Side-chain changes in a minibinder against a GntR family regulator

A leucine, just after a proline at the start of a helix, offers its hydrocarbon side chain in the middle of this binding site, with charged and polar residues around it. The target is a GntR family transcriptional regulator from Verrucomicrobiota, and the binder is a 69-residue helical minibinder. All structures and outcomes here come from a predictive model rather than measurement, and real binding may differ.

Target sequence: MLLHLNPQSGLPLYRQMLRQIQERIAGGQLKAGEQLPSVRELSASLGVNPLTVAKVYQLLERDGTVETRRGQGTFVAAGKKPLAPAAQGRLLQPAVDQVVGEALHLGLPLSELQRLIEKTYADKSR

Starting binder: GNKAIKKEAKKFIKELKKYMDASDKKERKIWKKGYKAFVKFLKKHAKDGDYEAAEQKFLDSDEFEKLNQ

Backbone model:
């Protein structure tokens, strides 16, 4: 599982991880019943302290997003369904509003904003 | 007191061990470091034995984030 963590964002790493795992479930990249990486595997992959990863999994379980099966691991909870594209768009709308607003204040043309979005999407999709 | 703080910090760590195999020596060191950091945080920030908000404040604290360094 690839997450895009930014230590310079002002947001603690555990909050970034929570959000991104929930977004992958909402987007259908992580499906109901799918097994998450072990704490050890994810910690090694991201370079994040295992305590932080374990806490993320605990918080996800507390809110019903995942289930832990003793001796088997942690799984996306049953009944989790991806959001439809329109609902995914509504989830992103506040971020889009902020980016567009800042672009307008800078005088950045729409075409350049679109180019930045396309480049960023391609870079983070690799 | 200190006994209650240590009990709360042990509970915090014990609940997290559910999500991983704790047999590895390296991981035990990490858990001990997390335990000590939370004990120190509780001594500074827990008021009148109220631990309900302390865990969330610790997770948002620089002390917790430093564990990733």
């Amino acid at each position: 599982m690839l997450l895009h963590l930014n230590p310079q964002s002002g947001l603690p790493l555990y909050r970034q991880m929570l959000r991104q795992i929930q977004e992958r479930i909402a987007g259908g990249q992580l499906k109901a019943g799918e097994q998450l990486p072990s704490v050890r595997e994810l910690s090694a992959s991201l370079g994040v302290n295992p305590l932080t990863v374990a806490k993320v999994y605990q918080l996800l379980e507390r809110d019903g997003t995942v289930e832990t099966r003793r001796g088997q691991g942690t799984f996306v909870a049953a009944g989790k369904k991806p959001l439809a594209p329109a609902a995914q768009g509504r989830l992103l709308q506040p971020a889009v509003d902020q980016v567009v607003g800042e672009a307008l204040h800078l005088g950045l043309p729409l075409s350049e904003l679109q180019r930045l979005i396309e480049k960023t999407y391609a870079d983070k999709s690799r | 007191g200190n006994k209650a703080i240590k009990k709360e910090a042990k509970k915090f760590i014990k609940e997290l061990k559910k999500y991983m195999d704790a047999s590895d020596k390296k991981e035990r060191k990490i858990w001990k470091k997390g335990y000590k950091a939370f004990v120190k945080f509780l001594k500074k920030h827990a008021k009148d034995g109220d631990y309900e908000a302390a865990e969330q404040k610790f997770l948002d604290s620089d002390e917790f984030e430093k564990l990733n360094q």

In the starting complex, binder Leu16, Tyr19 and Met20 lie against the target helix that carries Pro50, Leu51, Ala54 and Gln58. Acidic binder residues pair with target Arg15, Arg40, Lys55 and Arg62, while the binder's tail reaches target Leu13 and Asn49. Each mutant is built from and compared with the reference, meaning the best design so far.

Predicted binding strength for the E65R mutant seems level with the reference. Binder Glu65, in the fourth helix, hydrogen bonds to the backbone of target Leu13, whereas arginine finds no lasting partner. That bond is probably worth little by itself. The reference keeps its glutamate.

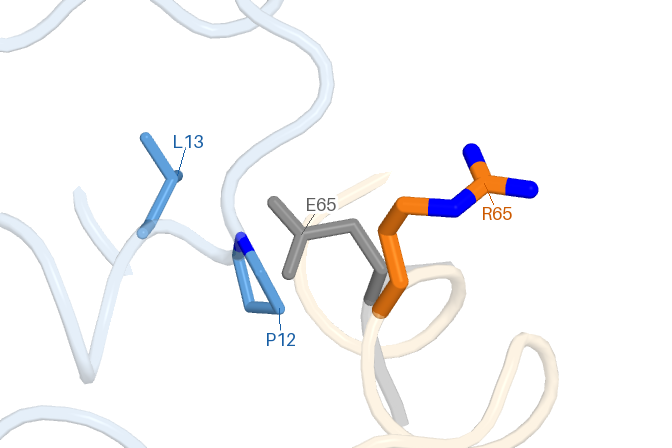
E65R is shown near target Pro12 and Leu13, with the old side chain gray, the new one orange and the target's residues blue. Here and below, any dashes link polar atoms that lie close in one sampled model; some don't hold up in repeat predictions, and the text doesn't count them.

For E15L with L67F, the model expects binding to fall. In the binder's first helix, Glu15 forms a salt bridge with target Arg62, while leucine only grazes Gln58. In the tail, Phe67 rests on target Leu51, replacing a backbone hydrogen bond to Asn49. Binder Leu16 and Tyr19 also lose some packing. Trading polar links for hydrophobic surface seems a poor exchange here, but neither substitution can be blamed alone, and both are dropped.

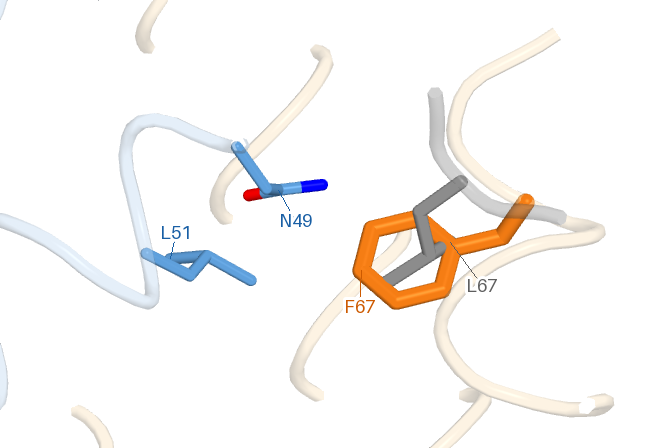
L67F is shown with target Asn49 and Leu51, the old binder laid onto the new pose.

When you put D60Y into the binder, predicted affinity for the target falls. Asp60, in the third helix, hydrogen bonds to target Tyr14 and pairs with Arg15. The mutant cannot be placed reliably on the target, so its contacts are unknown. Loss of the charge that complements Arg15 is a plausible cause, and Asp60 stays.

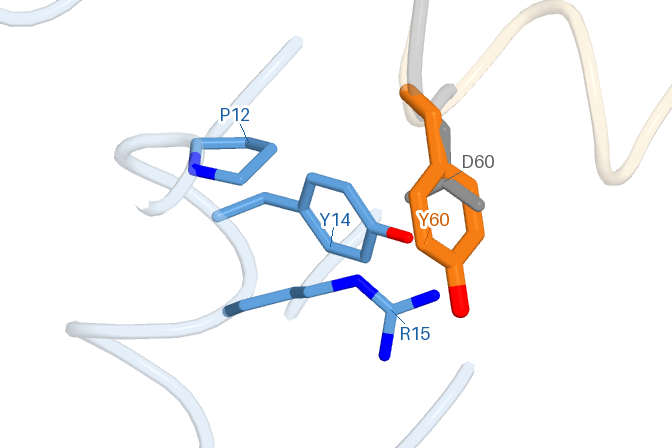
D60Y is laid onto the earlier design's pose beside target Pro12, Tyr14 and Arg15.

Checked in silico, L59I looks like an upgrade. Both leucine and isoleucine at this third-helix position sit against target Tyr14 and Lys55, and neighboring binder Asp60 now packs against Tyr14 too. Isoleucine has the same size but branches closer to the backbone, which may settle this stretch more snugly. The mutant becomes the reference.

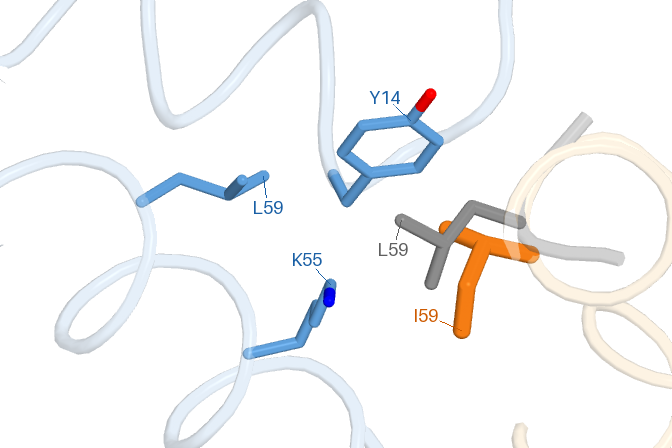
The binder's L59I is shown with the target's Tyr14, Lys55 and Leu59.

Modelled binding strength for the E65W mutant seems lower than for the reference. Here binder Glu65 touches target Pro12 and Leu13 and bonds to the Leu13 backbone. Tryptophan instead spreads over target Pro7, Leu13 and Val48. Elsewhere, binder Leu16 leaves target Leu51, Asp60 stops packing against Tyr14, and Leu67 loses its bond to Asn49. Since arginine is tolerated, the cost may come from accommodating the rigid ring more than from losing glutamate. The substitution is discarded.

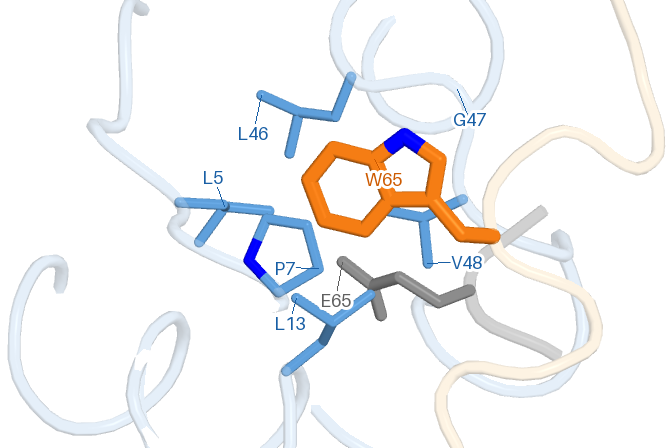
E65W is shown near target Pro7, Leu13 and Val48, the old binder laid onto the new pose.

For I59Y, the model expects binding to fall sharply. Tyrosine keeps isoleucine's contacts with target Tyr14 and Lys55 and even adds a hydrogen bond to Lys55, so the contacts do not explain the result. A space that suits leucine and isoleucine may be too tight for an aromatic ring. Ile59 remains.

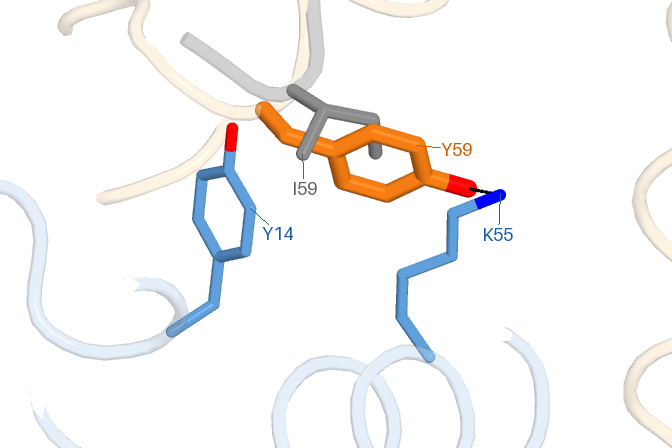
I59Y is shown against target Tyr14 and Lys55.

When you put E27D into the binder, computed affinity rises. Glu27, in the second helix, pairs with target Arg40 in the starting complex, but in the current reference it only brushes Arg40 and Pro50. Aspartate makes the salt bridge, perhaps because its shorter side chain holds the charge in place with less freedom to wander. E27D is carried forward.

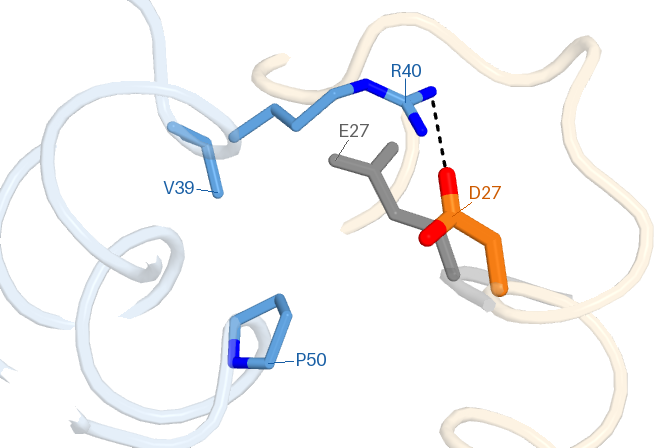
E27D is shown with target Val39, Arg40 and Pro50.

Checked in silico, Y19H looks like a large downgrade. Tyr19, at the end of the binder's first helix, lies against target Ala54, Tyr57, Gln58 and Thr68 and hydrogen bonds to Glu61. Histidine occupies much the same place but bonds to Thr68 instead, and binder Asp24 loses packing against target Arg40. The smaller, more polar ring probably fills the space less well and lacks tyrosine's reach. Tyr19 is retained.

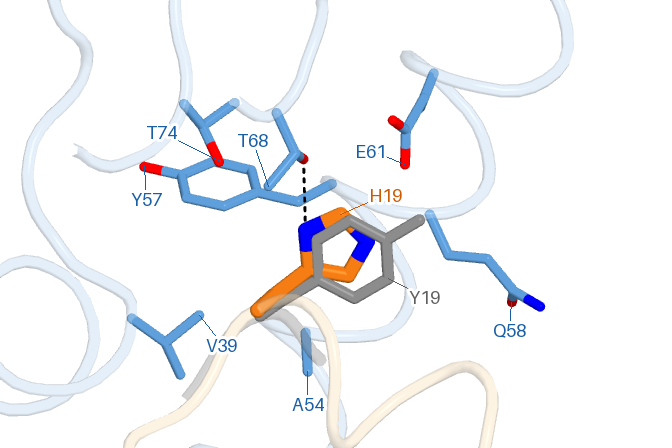
Y19H is shown among target Ala54, Tyr57, Gln58, Glu61 and Thr68.

Predicted binding strength for the A22P mutant seems higher than for the reference. Neither residue makes lasting contact with the target from this loop between the binder's first two helices. Farther off, the backbone of binder Phe64 takes over hydrogen bonding to target Asn49 from Leu67 and Asn68, and Asn68 leaves target Leu13. These shifts offer no clear explanation, though proline restricts the backbone and may steady the loop. This mutant is the new reference.

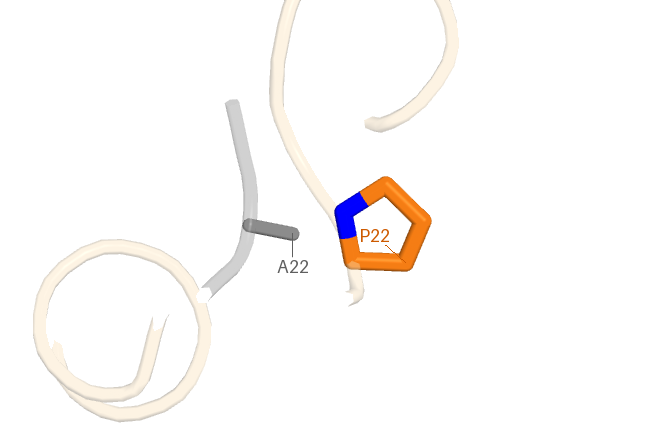
A22P is shown with no target residue close enough to draw.

For L16V, the model expects binding to drop steeply. Binder Leu16 spans target Leu51, Ala54, Lys55 and Gln58, and valine no longer reaches Gln58. Binder Glu15 also loses its salt bridge to target Arg62, and contacts gained by binder Phe12 and Glu65 apparently do not compensate. Valine is shorter and less favorable in a helix, and either property could matter at so central a position. Leu16 stays.

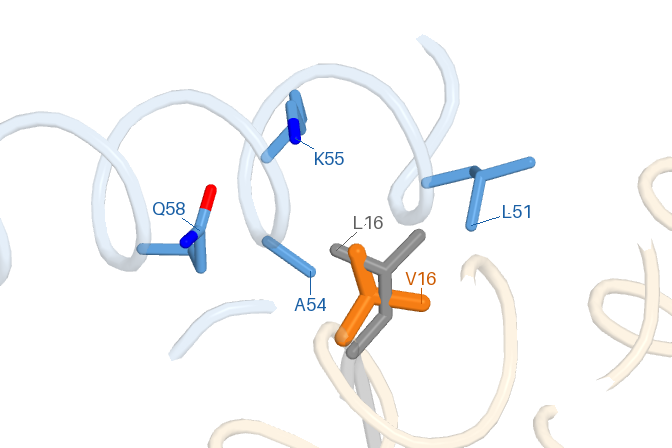
L16V is shown against target Leu51, Ala54, Lys55 and Gln58.

When you put Y19V and K26E into the binder, predicted affinity falls a long way. Valine still meets target Ala54 and Tyr57 but gives up Gln58 and the bond to Glu61. Binder Glu15 and Lys18 lose their salt bridges too. In the second helix, Glu26 lies against target Arg40 as Lys26 does, without the like charge. That ought to be favorable, so the missing ring is the likelier cause, in keeping with Y19H, although this pair cannot separate the effects. Neither is kept.

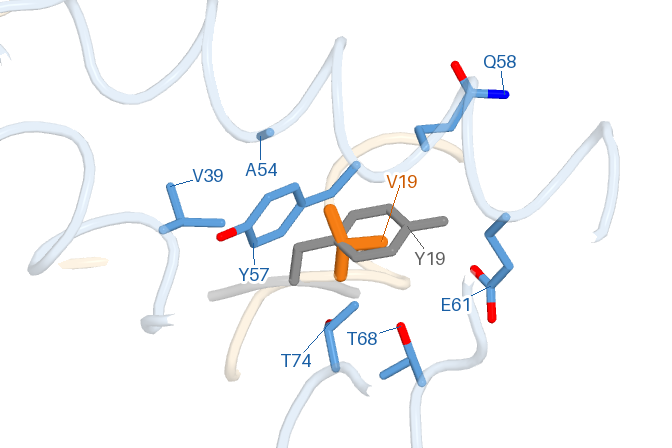
Y19V is shown among target Ala54, Tyr57, Gln58 and Glu61.

Checked in silico, E15P looks like a downgrade. Binder Glu15 hydrogen bonds to target Gln58 and pairs with Arg62, while proline merely skims Gln58. Binder Ile13 gains contact with target Leu51. Proline removes the charge and has no backbone amide hydrogen, so it probably disturbs the first helix as well. The reference is unchanged.

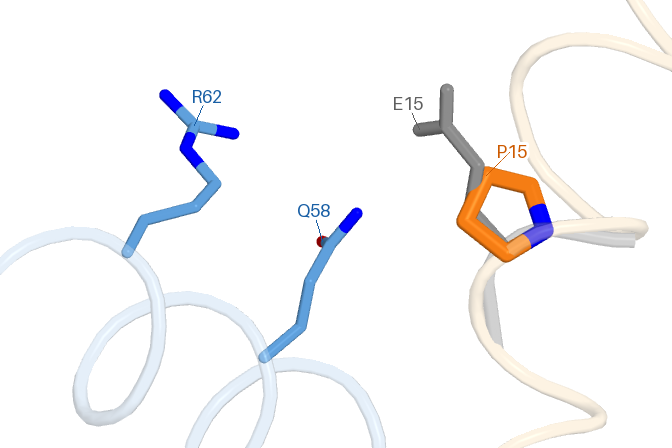
E15P is shown beside target Gln58 and Arg62.

Computed binding strength for the mutant with F64P and L67A seems lower than for the reference. Binder Phe64, in the fourth helix, covers target Leu51 and Thr52 and bonds through its backbone to Asn49. Proline instead meets target Pro7, Leu13 and Val48. Ala67 bonds to target Asn49, which Leu67 hardly reaches. The whole binder shifts, and its Glu55 loses a salt bridge to target Lys55. The phenyl ring may help seat the binder, but the two effects are entangled. Both substitutions are set aside.

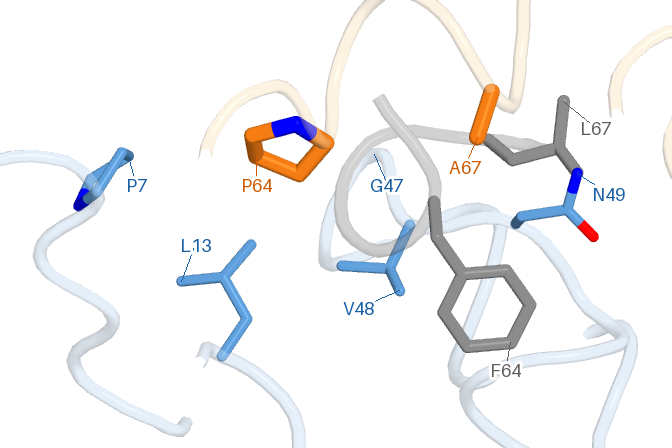
F64P and L67A are shown near target Pro7, Leu13, Val48 and Asn49, the old binder laid onto the new pose.

For E15F with K26E, the model expects a large fall in binding. Phe15 lies across target Ala54, Lys55 and Gln58 in place of glutamate's polar links, and Glu26 makes only glancing contact with target Arg40. Binder Leu16 loses Gln58 and Met20 loses Ala54, which suggests that the new ring crowds its neighbors. K26E is never tested alone and may share the blame. Neither goes forward.

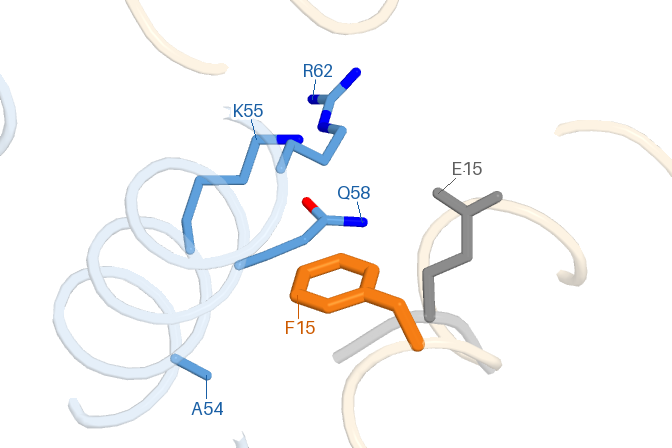
E15F is shown with target Ala54, Lys55, Gln58 and Arg62.

When you put G34A into the binder, predicted affinity falls sharply. Glycine and alanine at this second-helix position both just brush target Leu51, so the contacts leave the result unexplained. There may be no room for even a methyl group, either within the binder or where it approaches the target. Gly34 is kept.

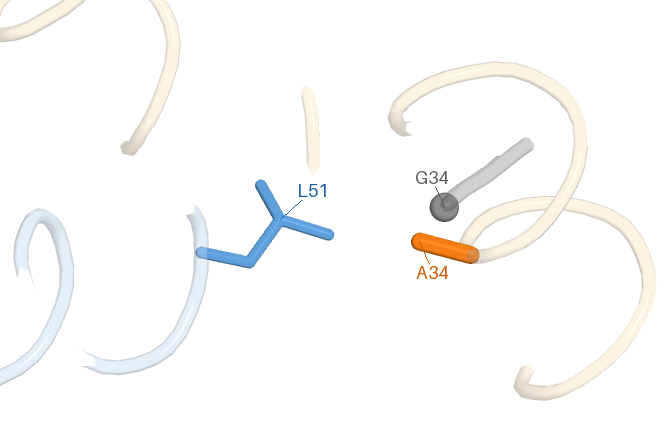
G34A is shown next to target Leu51.

Checked in silico, D27E with N68D looks like an upgrade. Binder position 27 returns to glutamate, exchanging its salt bridge for a hydrogen bond to the backbone of target Arg40 and packing against Pro50. In the tail, Asp68 rests against target Asn49, where asparagine makes a hydrogen bond. Binder Tyr19 and Asp60 gain packing against target Glu61 and Tyr14, respectively. Neither substitution can take sole credit, and the earlier gain from E27D suggests that the preferred length at position 27 may depend on its surroundings. Both are adopted.

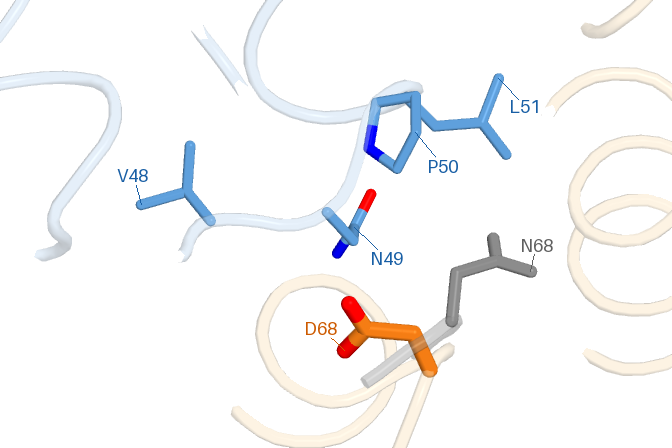
N68D is shown with target Val48, Asn49, Pro50 and Leu51.

This mutant is the best design overall. It differs from the start by A22P, L59I and N68D, is predicted to bind far better, and has a confidently modelled interface.

Final binder: GNKAIKKEAKKFIKELKKYMDPSDKKERKIWKKGYKAFVKFLKKHAKDGDYEAAEQKFIDSDEFEKLDQ

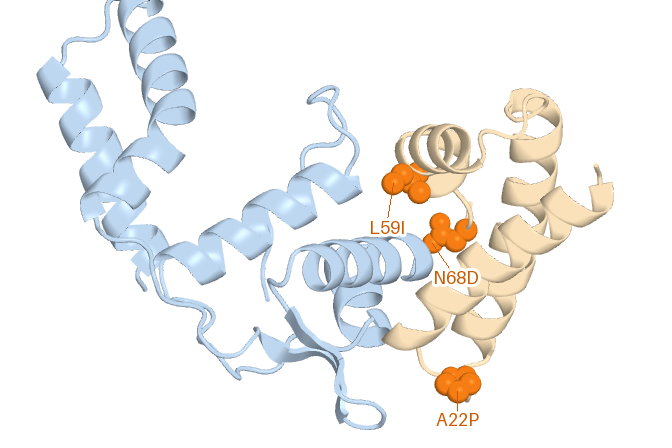
The whole final complex is shown with the target pale blue, the binder pale orange and the side chains that differ from the start as orange spheres.

The predictions favor a closely fitted hydrophobic center over the target helix that begins at Pro50. On the binder, that means leucine at 16, tyrosine at 19 reaching target Glu61, and probably phenylalanine at 64 over target Leu51 and Thr52. Binder Ile13, Met20 and Ile30 complete the patch, although they are untested. Position 59 does best with a medium aliphatic side chain, isoleucine, against target Tyr14 and Lys55. Glycine at 34 and proline at 22 are also favored, apparently for reasons of shape.

Around the center, the predictions favor acids facing the target's arginines: binder Asp60 at Arg15, and binder Asp21, Asp24 and an acid at 27 around Arg40. Binder Lys18 and Glu55 complement target Glu61 and Lys55. Glutamate at 15 fares better than every mutant that replaces it, although it is not among the final design's main contacts, while position 65 tolerates arginine. The changes to avoid are smaller side chains at 16 or 19, added bulk at 34, aromatic rings at 59, 60 or 65, and proline in the helices, even when they bring new contacts.